The target is dUTPase from Fructilactobacillus: MSFKTMQTETLSYYQQLDVQKQLIWTQPRHQMAALVSLDVQLASLAQATGLETGVVANPSLQPKSQQLGQVVRCLRSFFLFANLMNWNQVCQTEADELEKLQQLDIDDQSKKATLYLMLKRMLLTSYYEKRQAAFQHAWMLFLKWALVDCGFTVDQLETEFKQQLQALQEQI

The starting binder is a nanobody (VHH): QLQLVESGGGLVQAGGSLRLSCTASGSTDNSGWFRQGPGKEREFVAYIFVRYGSIYYADSVKGRFTISRDNAKNTLYLQMNSLKSEDTAVYYCAAVDKGSDEYGVWGKGTRVTVSS

Modelled complex:
């Protein structure tokens, strides 16, 4: 399943959820709600992967299976936000780009925190300045985080995506 | 502010047909139909997401109801065929105002009564 297909299925799920909840979005309100959701999911991933280490007494590091689950929640949130901003193509990263990205080294803890904050800055910049290039930077930082620093494969992302989407659709 | 006016409701025998109209005072984006039956909560009936041309129907009406738009007339339609007593409700139009970034709006509703 390609990222393009995953994005299409994600959009279909959120449209069905919107009608079920009778949510009549204006575009700007929907963009803001999607950005807040993405921001929350990224923060949850930071917590699950232990980025709070050093400032909290008992960091909430999660097992890899739960980290994968949180990566996929972030992935769906990226797909929705990209769609609402008319930037779908940014999230449709091809296999050759993924191969180049996976050649990057795993970052140390200090660098991971810096890259996380850069991701958040680029994401907010993309929204407030309407800059697709900033969103593309945030997306590539997320892919590196998921595929290199966490070490998940594209096949793992696809499998988890299918499982989560099926469970979400059953709850509508 | 965008105004929505529903029409076409009335009394109809089970198995019959009705066509509802929702005329908007200006251009709309996403739009659809919802209904509230006696003693029930308002529920989704049919909705159009304009950007991808996606159309969704509630399972209870799928195959019997058809939503459509006439953009030249700023009018949304609901063709209701093979009506059942369970379709008795006040039907509401809802739409996103293309000229406003802030509000989706609802009409006042039109009553449909399906008799046995």
């Amino acid at each position: 399943m390609s990222f393009k297909t995953m994005q299409t299925e994600t959009l279909s799920y959120y449209q069905q959820l919107d009608v079920q909840k009778q949510l009549i979005w204006t575009q700007p309100r929907h963009q803001m709600a999607a950005l807040v959701s993405l921001d929350v999911q990224l923060a949850s991933l930071a917590q699950a992967t232990g980025l709070e280490t050093g400032v909290v007494a008992n960091p909430s590091l999660q097992p890899k299976s739960q980290q994968l689950g949180q990566v996929v929640r972030c992935l769906r949130s990226f797909f929705l936000f990209a769609n609402l901003m008319n930037w779908n193509q940014v999230c449709q990263t091809e296999a050759d780009e993924l191969e180049k990205l996976q050649q990057l080294d795993i970052d140390d803890q200090s660098k991971k925190a810096t890259l996380y904050l850069m991701l958040k800055r680029m994401l907010l910049t993309s929204y407030y300045e309407k800059r697709q290039a900033a969103f593309q930077h945030a997306w590539m930082l997320f892919l590196k985080w998921a595929l290199v620093d966490c070490g998940f494969t594209v096949d793992q992302l696809e499998t988890e995506f299918k499982q989560q989407l099926q469970a979400l659709q059953e709850q509508i | 502010q965008l105004q929505l006016v529903e029409s076409g409701g009335g009394l109809v025998q089970a198995g019959g047909s009705l066509r509802l109209s929702c005329t908007a005072s200006g251009s709309t984006d996403n739009s659809g139909w919802f209904r509230q039956g006696p003693g029930k909560e308002r529920e989704f009936v049919a909705y159009i997401f304009v950007r991808y041309g996606s159309i969704y129907y509630a399972d209870s009406v799928k195959g019997r109801f058809t939503i459509s738009r006439d953009n030249a007339k700023n009018t949304l339609y609901l063709q209701m065929n093979s009506l059942k007593s369970e379709d008795t409700a006040v039907y509401y139009c809802a739409a996103v105002d293309k000229g406003s970034d802030e509000y989706g709006v609802w009409g006042k509703g039109t009553r449909v009564t399906v008799s046995s």

The site spans target residues L11 to R29, where a helix leads through a loop (Q22 to T26) into another helix, along with a patch around N83 and N86. Numbering is sequential along each chain and follows no antibody scheme.

In and around the binder's CDR2, Y47, F49, S54 and Y56 meet the first helix, while R51 and Y52 reach target N83. Framework residues F34, R42 and F44 cover target V19, Q22 and I24, and CDR3 lies along the target loop.

All structures and outcomes here are computed rather than measured, with each effect judged by comparing predicted interfaces. Every design is made from, and compared with, the best one so far, called the parent sequence.

## Design 1: Y52Q and E102D

Y52Q in CDR2 and E102D in CDR3 are together computed to be favorable. Q52 keeps the tyrosine's hydrogen bond to target N83, adds one to Q15 and rests against L11. Whereas E102 hardly reaches the target, the shorter D102 forms a salt bridge with R29 and a backbone hydrogen bond to T26. Binder Y103 also gains contact with target W25, although R51 loses its packing on N83. Either mutation could account for the gain, and both enter the parent sequence.

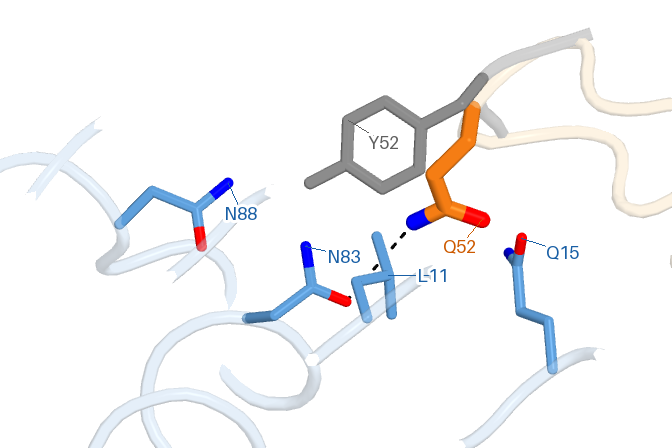
Y52Q with target L11, Q15, N83 and N88, showing the old side chain in gray, the new one in orange and target residues in blue. Throughout, dashed lines are the polar contacts of just the one model drawn; the text follows the consensus of the predictions, so the two can differ.

## Design 2: F49L and D101S

Pairing F49L in CDR2 with D101S in CDR3 is computed to be strongly unfavorable. In the parent, F49 lies against target Q15 and V19, and the backbone of D101 bonds to T26. The variant has no reliable predicted placement, so its contacts are unknown. Leucine may cover the helix less well than a flat ring does.

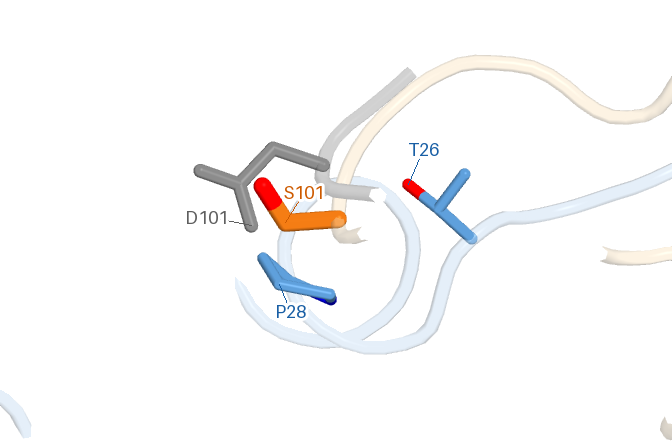
D101S beside target T26 and P28.

## Design 3: F49M and D101S

With F49M accompanying D101S, the computed effect is again strongly unfavorable, and the binder's position is uncertain. Flexible methionine might also be a poor substitute for the ring on target Q15 and V19. Because this design and the previous one share D101S, however, the serine could explain both results.

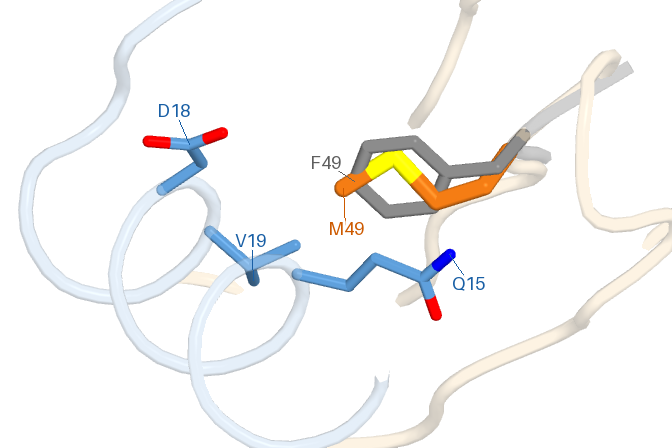
F49M beside target Q15, D18 and V19.

## Design 4: R51Y and D101E

R51Y in CDR2, combined with D101E, is computed to be highly unfavorable. R51 hydrogen-bonds to target N86 and the backbone of N83. Tyrosine bonds to N83 and N88 instead, and neighboring Q52 loses its own bond to N83. Meanwhile, E101 trades the backbone bond to target T26 for contact with P28. New hydrogen bonds need not make up for those they displace.

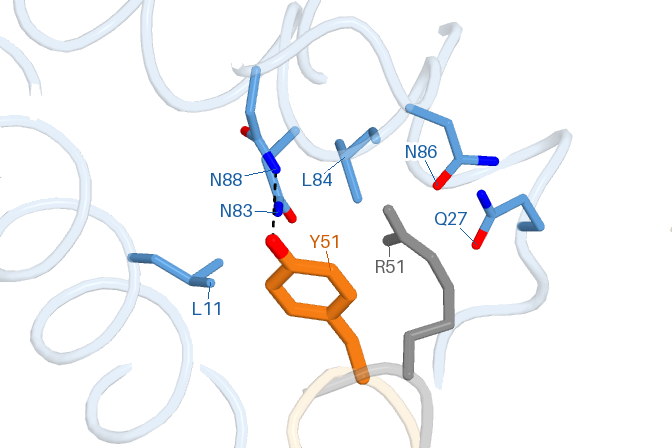
R51Y among target L11, Q27, N83, L84, N86 and N88.

## Design 5: S54Y and S100N

Replacing two serines, through S54Y in CDR2 and S100N in CDR3, has a large unfavorable computed effect. S54 hydrogen-bonds to target Q15, while S100 only grazes T26. No dependable complex emerges, so crowding of the helix by the bulky tyrosine remains a conjecture.

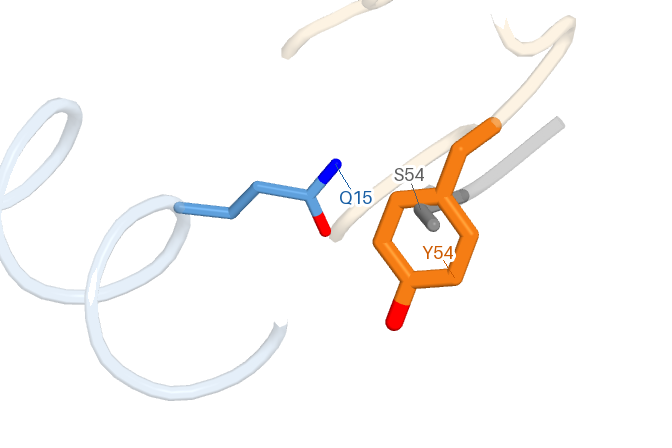
S54Y beside target Q15.

## Design 6: Q52Y and Y103P

The reversion Q52Y plus Y103P in CDR3 is computed to be strongly unfavorable. In the parent, Q52 links target Q15 and N83, and Y103 leans on W25 and R29. The variant cannot be placed with confidence. Since the starting binder accommodates Y52, suspicion falls more on proline, which removes an aromatic ring and constrains the backbone.

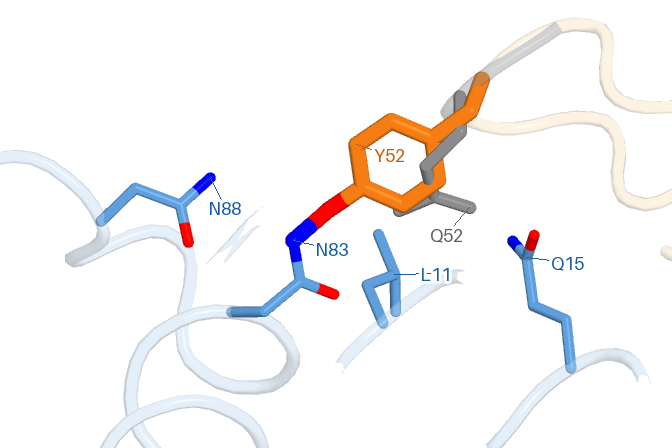
Q52Y with target L11, Q15, N83 and N88.

## Design 7: D97L and D101E

Two CDR3 mutations, D97L and D101E, are computed to be strongly favorable. Their own contacts do not explain this: D97 only brushes target T26, L97 makes no consistent contact, and E101 keeps the existing backbone bond to T26.

The gains appear nearby. D102 adds a backbone-to-backbone hydrogen bond with target T26 and packs against R29, while Y103 exchanges contact with R29 for I24. Although V96 loses target W25, the loop may sit better overall. Both mutations join the parent sequence. The presence of D101E here also suggests that R51Y is the main liability in design 4.

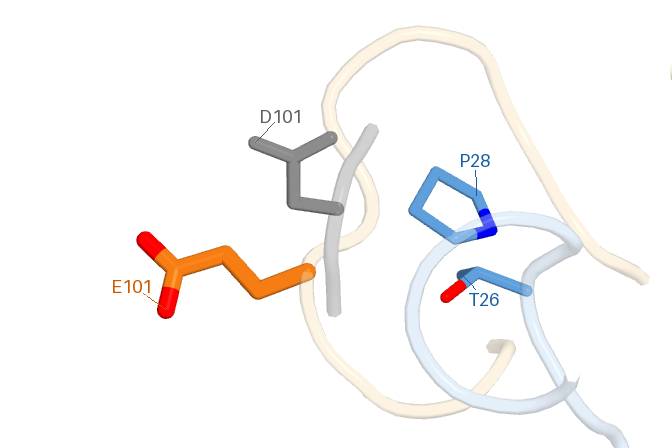
D101E beside target T26 and P28.

## Design 8: V96T and Y103P

On the new parent, V96T and Y103P in CDR3 are computed to be very unfavorable. Threonine retains valine's contacts with target I24 and T26 and adds W25. Proline, however, gives up the tyrosine's packing on L23, I24 and W25, and binder E101 and D102 lose their backbone bonds to T26. A new bond from the S100 backbone to T26 apparently cannot compensate.

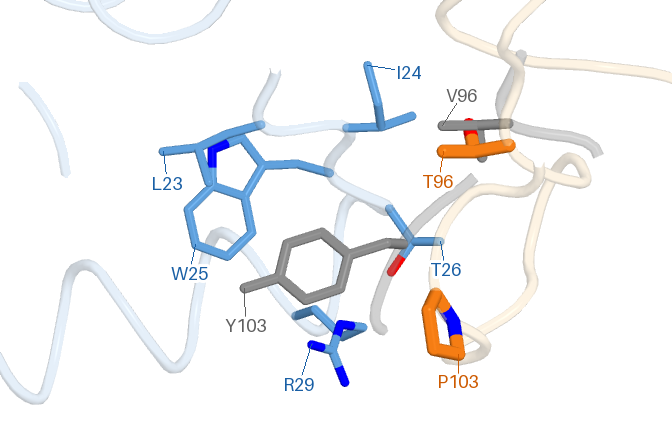
V96T and Y103P with target L23, I24, W25, T26 and R29.

## Design 9: Y47V and A94L

Y47V at the edge of CDR2 and A94L at the base of CDR3 give a strongly unfavorable computed result. Both parent residues touch target I24, and Y47 also covers V19. The prediction settles on no trustworthy arrangement. Valine may leave a gap in this hydrophobic patch, leucine may overfill it, or both.

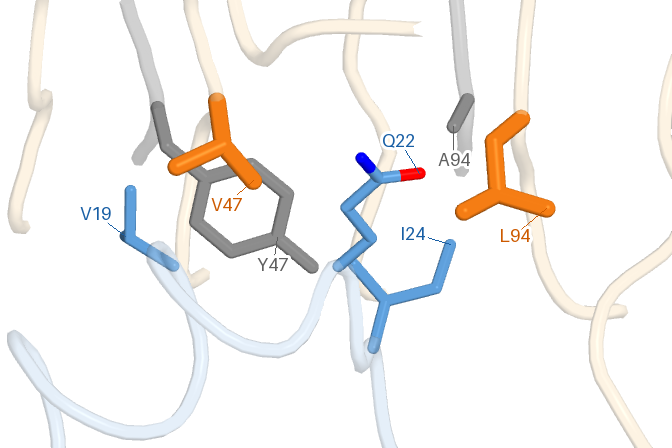
Y47V and A94L with target V19, Q22 and I24.

## Design 10: S54T and Y103N

S54T with Y103N is computed to be highly unfavorable. Threonine keeps a hydroxyl but loses the hydrogen bond to target Q15. N103 leaves target L23, I24 and W25 to bond with R29, and D102 loses its backbone bonds to T26. A small polar side chain seems unable to hold CDR3 as tyrosine does, though S54T may share the cost.

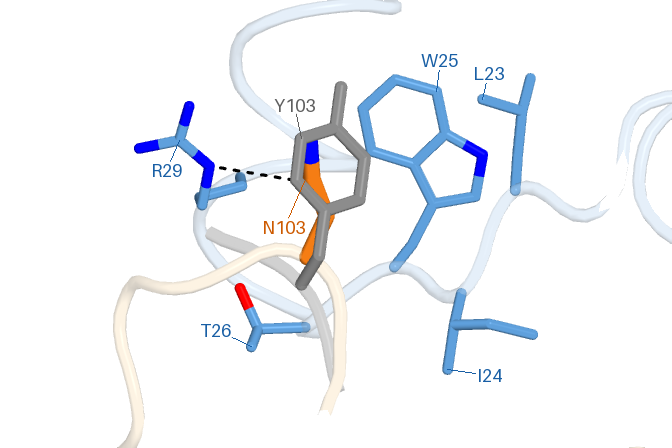
Y103N with target L23, I24, W25, T26 and R29.

## Design 11: S54M and G104E

For S54M together with G104E in CDR3, the computed outcome is strongly unfavorable. Methionine lacks the hydroxyl with which serine bonds to target Q15. G104 pairs its backbone with that of target I24, a close approach that may leave little room for a side chain. The modelled complex is too uncertain to test either explanation.

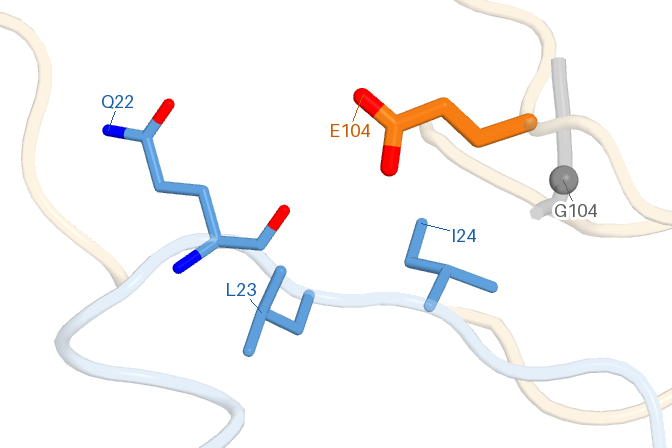
G104E beside target Q22, L23 and I24.

## Design 12: Y56R and D102I

Y56R, just after CDR2, and D102I are computed to be very unfavorable. Y56 lies across target Q15 and Q16 and hydrogen-bonds to Q15, while D102 engages T26 and R29. The new contacts cannot be read reliably, but the pair removes both a ring from the helix and a negative charge from beside an arginine.

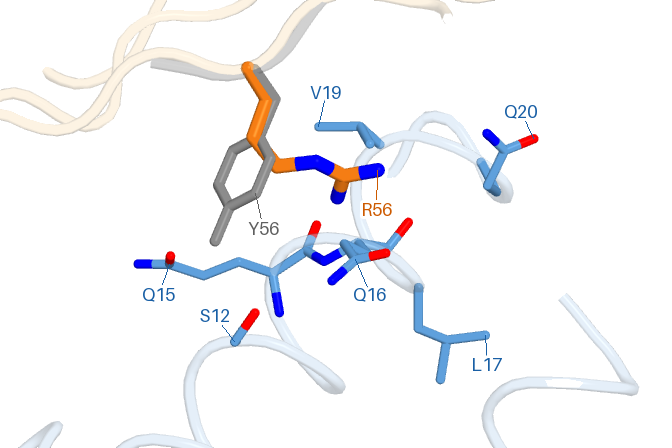
Y56R, laid onto the parent's pose, with target S12, Q15, Q16, L17, V19 and Q20.

## Design 13: F49Y and S100A

F49Y and S100A are computed to be roughly neutral. Tyrosine preserves the ring's packing on target Q15 and V19 and adds a hydrogen bond to the Q15 backbone. A100, like serine, scarcely meets T26. The extra bond brings no clear net benefit, perhaps because the hydroxyl must shed water to form it. The parent sequence is unchanged.

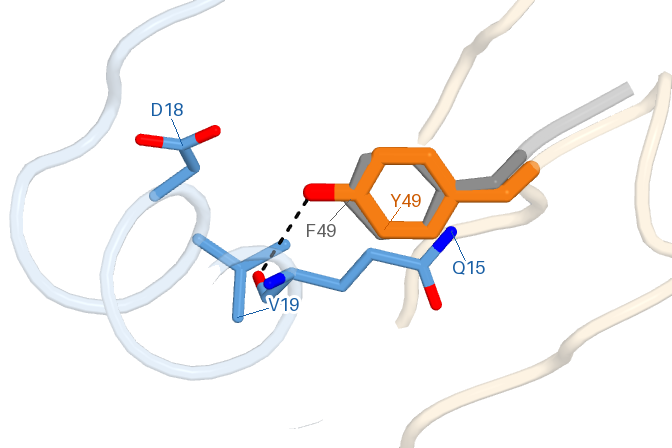
F49Y beside target Q15, D18 and V19.

## Design 14: Y47M and F49Q

Changing two aromatics with Y47M and F49Q is computed to be strongly unfavorable. In the parent, both rings press on target V19, with Y47 extending to I24 and F49 to Q15. The variant finds no convincing placement, plausibly because flexible side chains, one of them polar, cover this surface poorly.

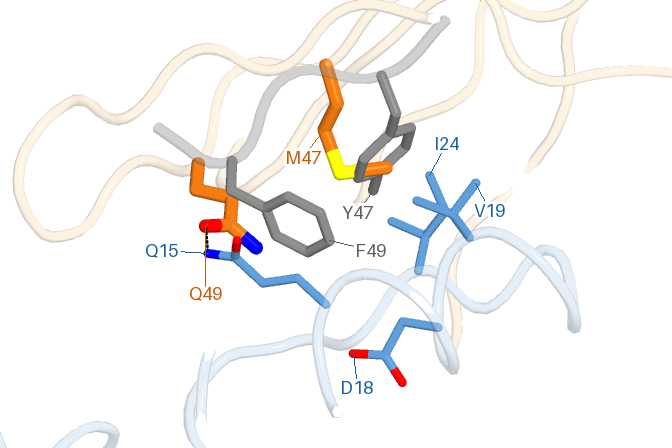
Y47M and F49Q with target Q15, D18, V19 and I24.

## Design 15: Y56H and D102T

Y56H and D102T have a large unfavorable computed effect. Histidine keeps the hydrogen bond and packing with target Q15 but loses Q16. T102 retains only one of the two bonds to T26 and no longer rests on R29. The disturbance appears to spread, as binder E101 loses its bond to T26 and Y103 leaves I24 and W25.

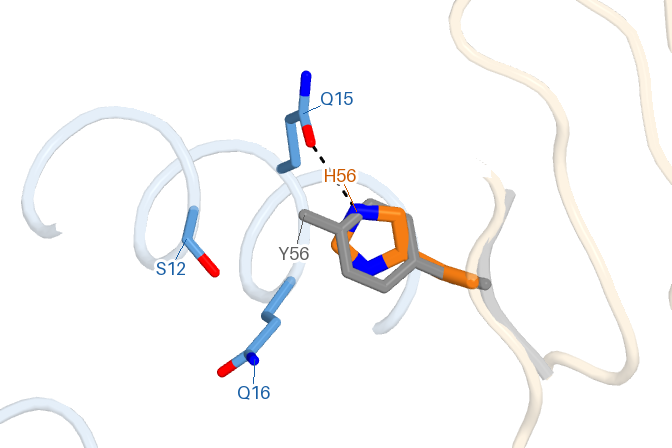
Y56H beside target S12, Q15 and Q16.

## Design 16: Q52Y and Y103D

Combining Q52Y with Y103D is computed to be highly unfavorable. Y52 still bonds to target N83 and adds packing on L11, Q15 and N83. D103 forms a salt bridge with R29 but abandons L23, I24 and W25, while D102 loses its T26 bonds and its packing on R29. The new charge pair may draw CDR3 out of register.

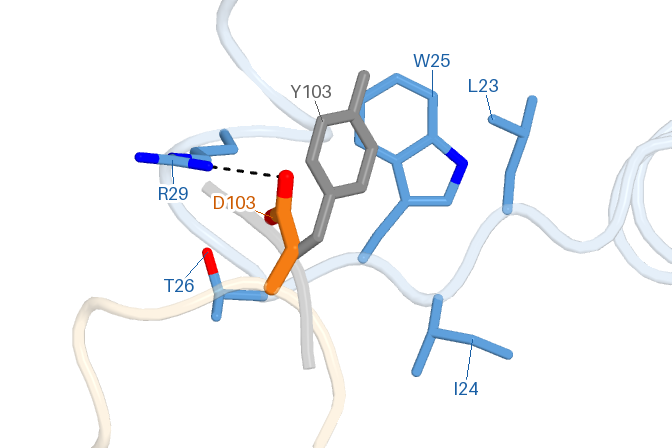
Y103D with target L23, I24, W25, T26 and R29.

## Design 17: Y56S and Y103L

Y56S plus Y103L is computed to be strongly unfavorable. Serine loses the contacts with target Q15 and Q16. Leucine only skims T26 and R29, and D102 loses its backbone pairing with T26. Hydrophobicity alone seems insufficient at position 103, although the two mutations' effects cannot be separated.

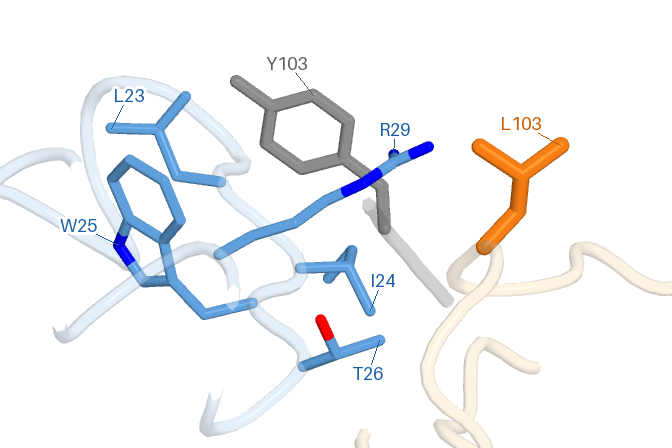
Y103L with target L23, I24, W25, T26 and R29.

## What the predictions favor

Design 7, carrying Y52Q, D97L, D101E and E102D, is the best overall and is computed to be far more favorable than the start: QLQLVESGGGLVQAGGSLRLSCTASGSTDNSGWFRQGPGKEREFVAYIFVRQGSIYYADSVKGRFTISRDNAKNTLYLQMNSLKSEDTAVYYCAAVLKGSEDYGVWGKGTRVTVSS

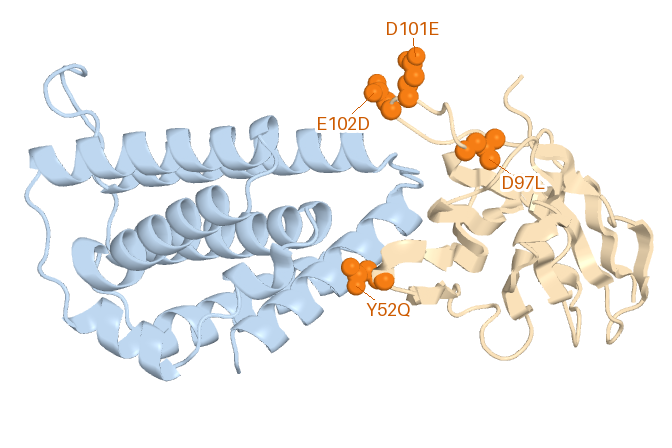
The whole final complex, with the target in pale blue, the binder in pale orange and side chains that differ from the start as orange spheres.

Because mutations come in pairs, preferences at single positions are inferences. Along the target helix from Q15 to V19, the predictions favor aromatic binder residues: Y47, Y56 and either phenylalanine or tyrosine at 49. Beside them, small S54 bonds to target Q15, and R51 and Q52 supply polar partners for the N83 patch. Binder F34, R42, F44 and W106 contact the stretch from V19 to I24, but no alternatives to them are tested.

Along the target loop, the predictions favor a CDR3 whose backbone bonds to T26 through E101 and D102, and to I24 through G104. That arrangement goes with a small A94, leucine at 97, aspartate at 102 beside target R29, and the Y103 ring across target L23, I24 and W25. They argue against removing the interface's rings at 47, 49, 56 or 103, adding bulk at 54, 94 or 104, or gaining a contact with R29 at the expense of the backbone bonds to T26.